Target, an SCP2 domain-containing protein from Bacillales: MIGMGRLLFELGERLQGKAHLQFITAGWERSIRIVVDDSPSQWQLTIAKGVASWDVWTEEQPADLIIRGAEKQMQMLFGGDELVYVLAKEKVHIAGPLRDQLKLDAILRLTCR

Starting antibody Fv: VH: QVQLVESGAEVKKPGSSVKVSCKASGGTSDVYLFSWVRQAPGQGPEWMGGIDIRRGTPKYAPKFQGRVTITADDFAGTVYMELSSLRSEDTAMYYCAKLEFLGDHLYMAVWGKGTTVTVSS VL: QSVLTQPPSVSAAPGQKVTISCSGSSSKIRRRAVSWYQQLPGTAPKLLIYDNSNRPSGIPDRFSGSKSGTSATLGITGLQTGDEADYYCGTRQRGSPVIYVFGGGTKLTVL

The predicted pose of the binder on its target:
Amino acid sequence: MIGMGRLLFELGERLQGKAHLQFITAGWERSIRIVVDDSPSQWQLTIAKGVASWDVWTEEQPADLIIRGAEKQMQMLFGGDELVYVLAKEKVHIAGPLRDQLKLDAILRLTCR
Amino acid sequence: QVQLVESGAEVKKPGSSVKVSCKASGGTSDVYLFSWVRQAPGQGPEWMGGIDIRRGTPKYAPKFQGRVTITADDFAGTVYMELSSLRSEDTAMYYCAKLEFLGDHLYMAVWGKGTTVTVSS
Amino acid sequence: QSVLTQPPSVSAAPGQKVTISCSGSSSKIRRRAVSWYQQLPGTAPKLLIYDNSNRPSGIPDRFSGSKSGTSATLGITGLQTGDEADYYCGTRQRGSPVIYVFGGGTKLTVL
């Protein structure tokens, strides 16, 4: 199991490496707060202009979406394996506008290897 | 362990350009991010820009936008920095540095010895 | 002008303790992981502290880091003459590739 920072970095690398994902994320800018149940750490993932960036979450960074779950589910959700992603999606809680949840789901599935 | 070797020292006239190379060798890493940092005599270091050598997409500090060009040759493991329209205040030591994960974040963990660029008329 | 403020110099005797401060805005210090670099005369900077308080392998535990609010502190105990160097704080900004900002530096003299 790798740290959350490396996990999110690798997700960002997969996003930037796929040209069709650059097209899908054009004009769609959203921030995602990631709450890890069994850790004090919270993370913010921002997807904007075909680029994913990440940092430790702070209260002054608003979020469009919130994902809550155990660290194991986060590894599965962001790890880049589509079958594993689908299993993890059933075990995390996602809050936010439904259209944004669907777009994020499409992006995450398309970043899978 | 990764070693970084910059090209040799240069003496340049104002208005010209300089291109410095940095060759990475040794070590194994899944991170391919490099930075250029300069340091004028008696001053602190100043981040100029960086690049992901696999993608070739650089990012620059605002101060150097328009004068600096950072490129890479992934097969050669080499990063380049070209600074144009040189002025006397560009006289400095120029370092390349490689980013590594320490904990959950990237840091400039490996530095070259640096190379001097002197701009004089 | 540097956005991270350090005292220009500090001094202490061998065996003593010294602290070096680094201050800035909430967006530069409070919300960002702080790193520290040592630059011995004639050498490249060397990473000394990362993530506010962690030491890379090979850095002795007499070097320490801490952060409170908008100020970060490097502590050095058991000062040795070989610790005479310039010390820089730095913060990592968001983005890919990552953007870095350094403080103006502090010269440590061991008297």

The site comprised a helical stretch of the target (M4 to G17), strand residues including W43, W54 and D55, and an adjoining loop. Antibody residues are labelled heavy or light and numbered sequentially along each chain; unlabelled residues are the target's. All structures and binding changes were computed, not measured. Each round edited the template, the best design so far.

Round 1 combined heavy R54K, heavy D104Y and light R31I. Heavy R54 had no stable contact, heavy D104 hydrogen-bonded to the M4 and G5 backbone beside G3 and W43, and light R31 lay against T58 and paired with E60. Predicted binding weakened greatly, and no reliable pose emerged. Aspartate suits the exposed amides at the start of a helix, so tyrosine may have removed an anchor.

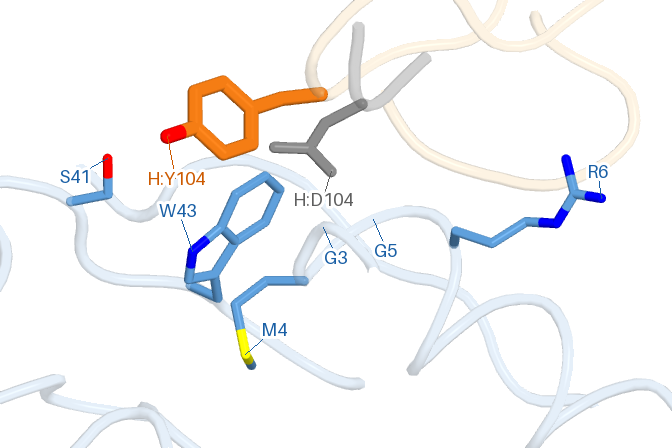
Heavy D104Y near M4, G5 and W43, with the old side chain gray, the new orange and the target blue. Dashes in these pictures mark polar contacts in a single prediction; the text counts only contacts that most of the models share.

Round 2 made heavy R55K, heavy D104G and light R92Y, at residues bonded respectively to E13, the helix backbone and D55. Modelled affinity sank far below the template's. No placement was dependable, perhaps because three polar attachments were disturbed together.

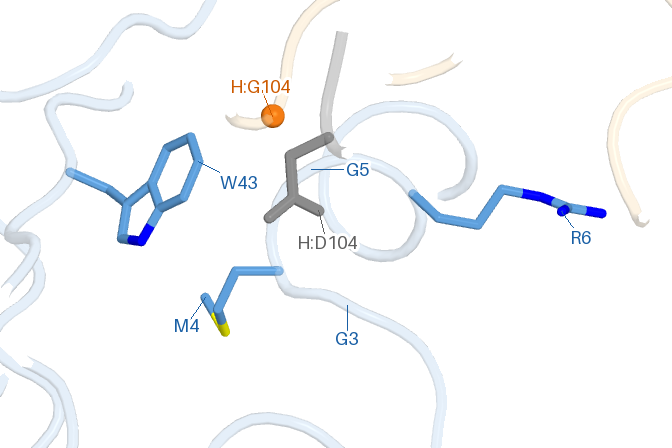
Heavy D104G near M4, G5 and R6.

Round 3 paired heavy D52L, removing a like charge near E13, with light R31W, replacing the partner of E60. The computed verdict was impairment. The pose was uncertain, but losing a salt bridge may have outweighed any relief of repulsion.

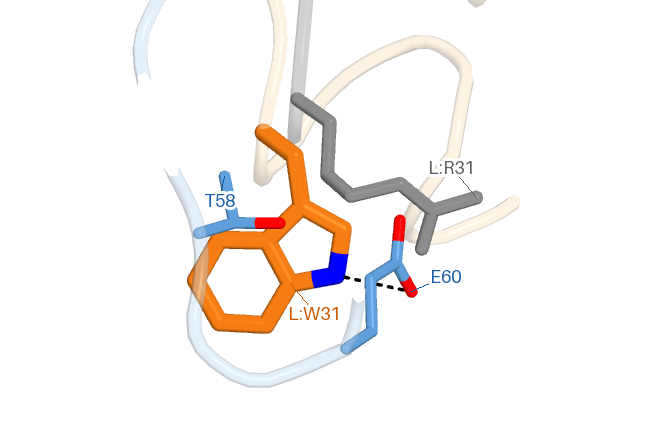
Light R31W beside T58 and E60.

Round 4 introduced heavy V31Y, where valine grazed R6, and heavy D104V at the helix start. The model suggested severe impairment, with no trustworthy pose. Valine's side chain cannot accept hydrogen bonds, although the added tyrosine may also have interfered.

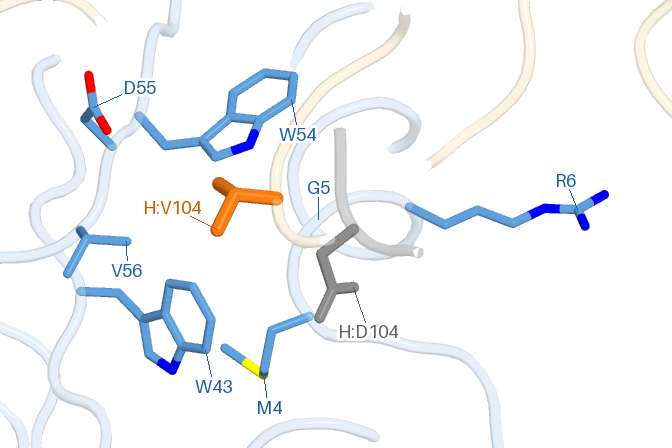
Heavy D104V with M4, G5, W43 and W54.

Round 5 placed aromatics against F9 (heavy L33F), near E13 (heavy D52F) and at the M4 and G5 backbone (heavy D104Y). The expected effect on affinity was strongly detrimental. The complex was unresolved; crowding and lost hydrogen bonds were both plausible causes.

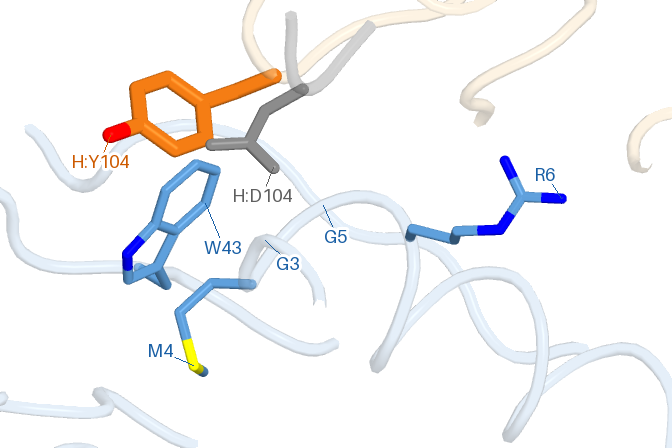
Heavy D104Y beside G3, M4, G5 and W43.

Round 6 comprised heavy D52N, light R31K and light R94H. The old residues respectively faced the like charge of E13, contacted T58 and E60, and brushed T46, D55 and Q61. Predicted binding improved, making this the template. Heavy N52 hydrogen-bonded to E13, light H94 did so to D55, and light K31 kept the E60 salt bridge, while heavy L106 moved from F9 to W54. Exchanging repulsion for a hydrogen bond probably helped, though no edit was isolated.

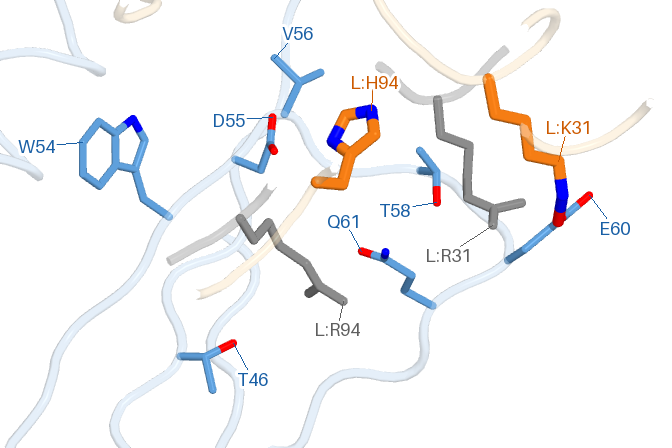
Light R94H and light R31K near D55, T58 and E60.

Round 7 tried heavy N52L, R54H and D104N. Heavy N52 bonded to E13, heavy R54 had no lasting partner, and heavy D104 held the helix backbone. Computed affinity fell far below the template's, leaving no credible pose. Leucine could not hydrogen-bond to E13, and asparagine lacked the charge that suits a helix start.

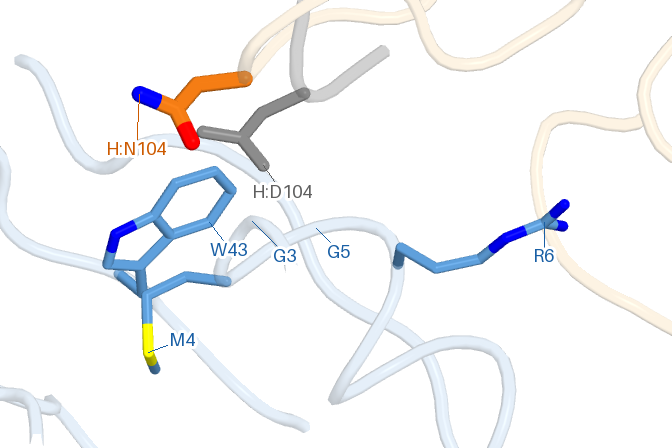
Heavy D104N near M4, G5 and R6.

Round 8 made heavy F101Y, heavy L106F and light R92K. Heavy F101 rested on G5, R6, F9 and W54, heavy L106 touched W54, and light R92 paired with D55. The predicted result was marked impairment. Without a settled pose, tight packing and lysine's shorter reach remained only possible explanations.

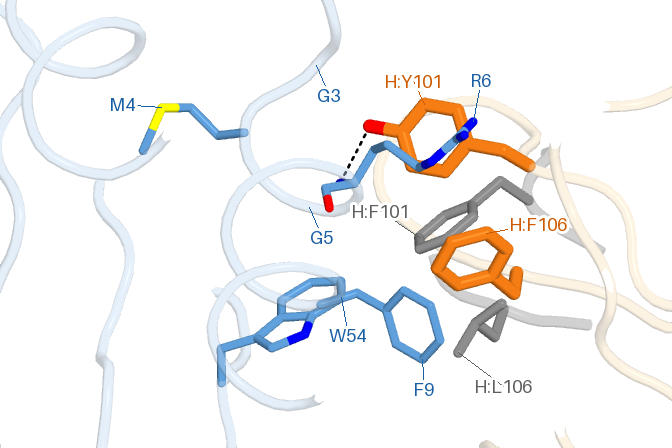
Heavy F101Y and L106F around G5, F9 and W54.

Round 9 changed both helix-facing residues through heavy F101E and D104H, adding light G95N at a position without stable contact. In the model, binding appeared greatly impaired, and the Fv could not be placed reliably. Glutamate was probably ill suited to the aromatic surface of F9 and W54.

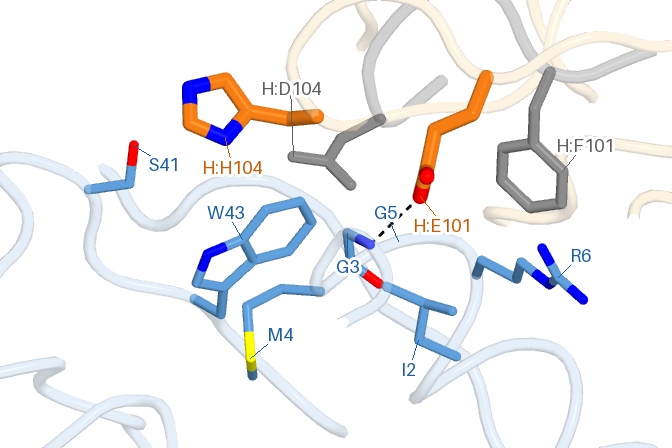
Heavy D104H and F101E near M4, G5, R6 and W43.

Round 10 combined heavy D104H, at the helix backbone, with light R92N and H94Y, replacing two partners of D55. The predicted effect was detrimental. In a shifted pose, heavy H104 touched only W43, light N92 lost steady contact, and light Y94 lay against W54, which heavy F101 and L106 had left. New packing, including heavy D30 on R6 and heavy L106 on F9, apparently failed to replace the polar bonds.

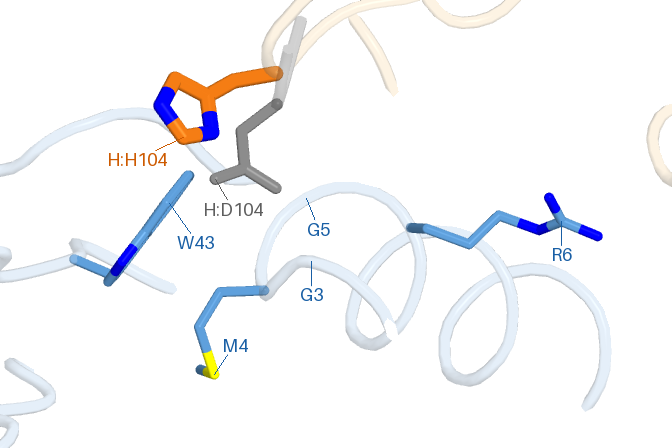
Heavy D104H beside M4, G5 and W43.

Round 11 introduced heavy F101V, heavy H105V and light K31R. Heavy F101 spanned the helix and W54, heavy H105 skimmed W43, D55 and V56, and light K31 paired with E60. Modelled binding weakened sharply, with no convincing pose. Valine was perhaps too small to cover the phenylalanine's surface.

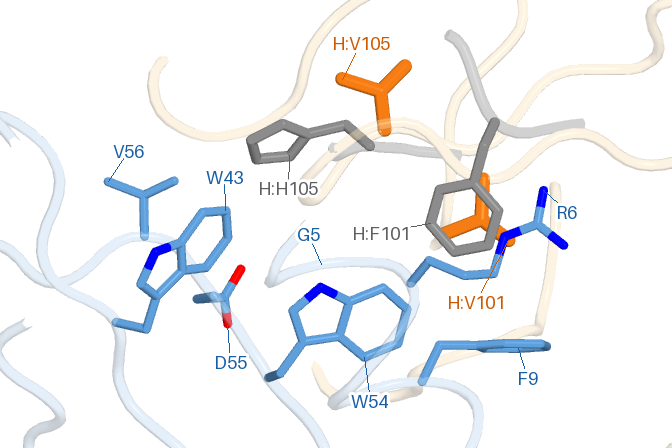
Heavy F101V and H105V near F9, W43 and W54.

Round 12 altered two residues touching F9, through heavy L33F and F101Q. Predicted affinity dropped far below the template's. The arrangement was uncertain, but enlarging one side chain and making the other polar may have spoiled their nonpolar fit.

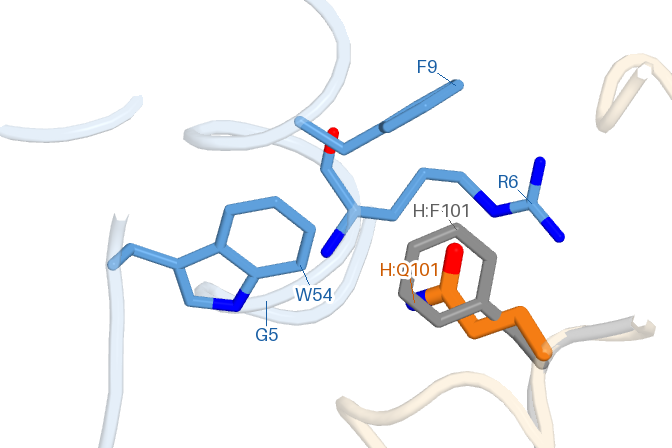
Heavy F101Q, laid onto the template's pose, near G5, R6, F9 and W54.

Round 13 made heavy N52Q, D104S and H105R, replacing the hydrogen-bond partners of E13 and the helix backbone, and a marginal neighbour of W43. The computed verdict was severe impairment, without a dependable pose. Polarity alone seemed insufficient, possibly because these bonds required particular side-chain lengths.

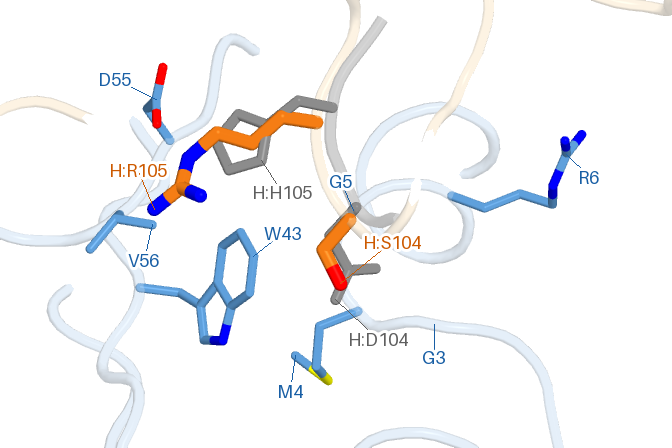
Heavy D104S and H105R near G5, W43 and D55.

Round 14 comprised heavy D30F, heavy R55K and light R92W, at residues forming salt bridges with R6, E13 and D55 respectively. Modelled binding appeared much poorer. No pose was secure, and the aromatics could not have preserved the two outer charge pairs.

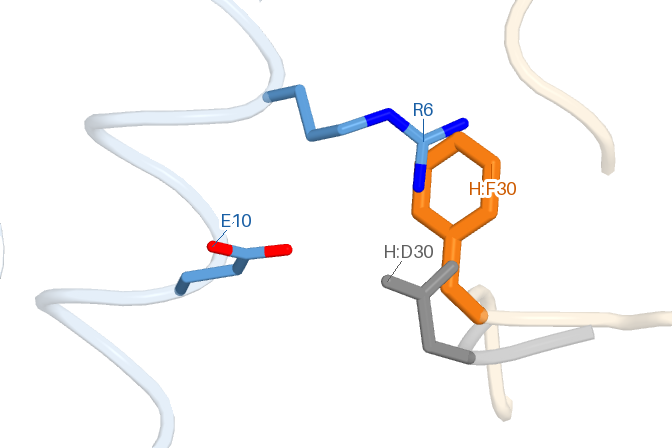
Heavy D30F, laid onto the template's pose, beside R6 and E10.

Round 15 paired heavy R55F with light Q93V. The arginine had bridged to E13 and touched Q16, whereas the glutamine had no regular partner. The expected effect on affinity was beneficial, and both edits entered the template. Heavy F55 lay on E13 and G17, light V93 grazed S53, and heavy F101 lost contact with W54. Glycine leaves a flat patch on a helix, which may have suited a ring better than arginine or lysine.

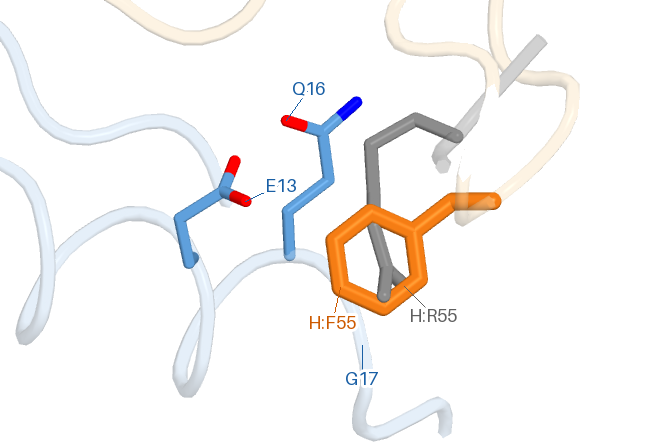
Heavy R55F beside E13, Q16 and G17.

Round 16 tried heavy N52K, light K31N and light S96T, at residues that hydrogen-bonded to E13, touched E60 and hydrogen-bonded to Q16 respectively. Predicted binding weakened. Heavy K52 formed a salt bridge with E13, and light T96 kept the Q16 bond while reaching F9. However, light N31 only brushed the target and light R92 lost its bridge to D55, which together may have outweighed those gains.

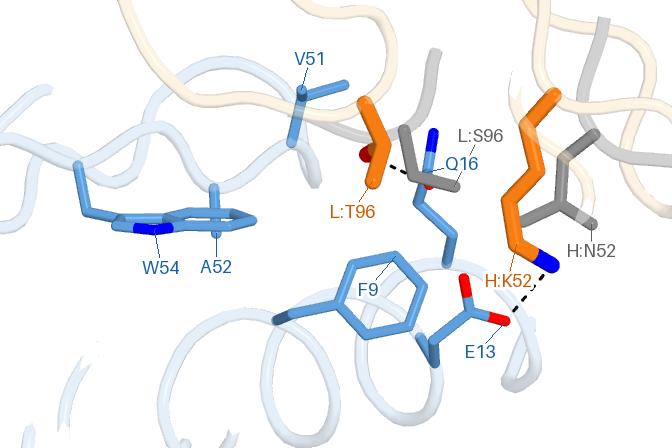
Light S96T and heavy N52K near F9, E13 and Q16.

Round 17 combined heavy R54K, light S96T and light P97V. Heavy R54 by then paired with E13, light S96 bonded to Q16, and light P97 had no stable contact. Computed affinity rose above the template's, and all three edits were kept. Heavy K54 retained the salt bridge, light T96 rested against Q16, light V97 remained free, and heavy F101 regained W54. These small changes did not clearly explain the gain. Heavy R54K and light S96T had each appeared in a losing combination, showing how little a grouped result says about one edit.

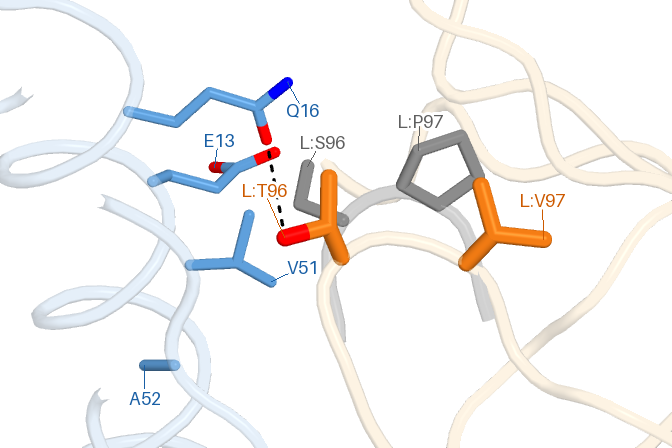
Light S96T and P97V near E13, Q16 and V51.

The best design overall came from round 17: VH: QVQLVESGAEVKKPGSSVKVSCKASGGTSDVYLFSWVRQAPGQGPEWMGGINIKFGTPKYAPKFQGRVTITADDFAGTVYMELSSLRSEDTAMYYCAKLEFLGDHLYMAVWGKGTTVTVSS VL: QSVLTQPPSVSAAPGQKVTISCSGSSSKIRKRAVSWYQQLPGTAPKLLIYDNSNRPSGIPDRFSGSKSGTSATLGITGLQTGDEADYYCGTRVHGTVVIYVFGGGTKLTVL

It carried heavy D52N, R54K and R55F with light R31K, Q93V, R94H, S96T and P97V. Its predicted binding was far better than the starting antibody's, although its modelled interface was only moderately confident.

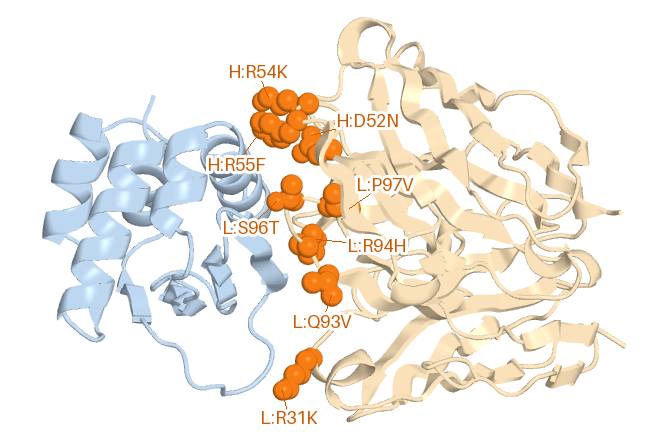
The final complex, with the target pale blue, the antibody pale orange and side chains differing from the start as orange spheres.

The predictions favored an aspartate at heavy 104 for the backbone of M4, G5 and R6, and nonpolar cover for F9 from heavy F101, L33 and L106. Around E13 they favored a small neutral hydrogen-bond donor at heavy 52, a positive charge at heavy 54, and an aromatic ring at heavy 55 extending over Q16 and G17. Threonines at heavy 57 and light 96 also met Q16. Along the strand, the preferred partners were arginine at light 92 for D55 and histidine at light 94 for W54. Changes to avoid were an acid facing E13, extra bulk at heavy 33, and replacement of heavy D104, heavy F101 or light R92. Every variant replacing one of those three fared worse in the model, though always in company with other edits.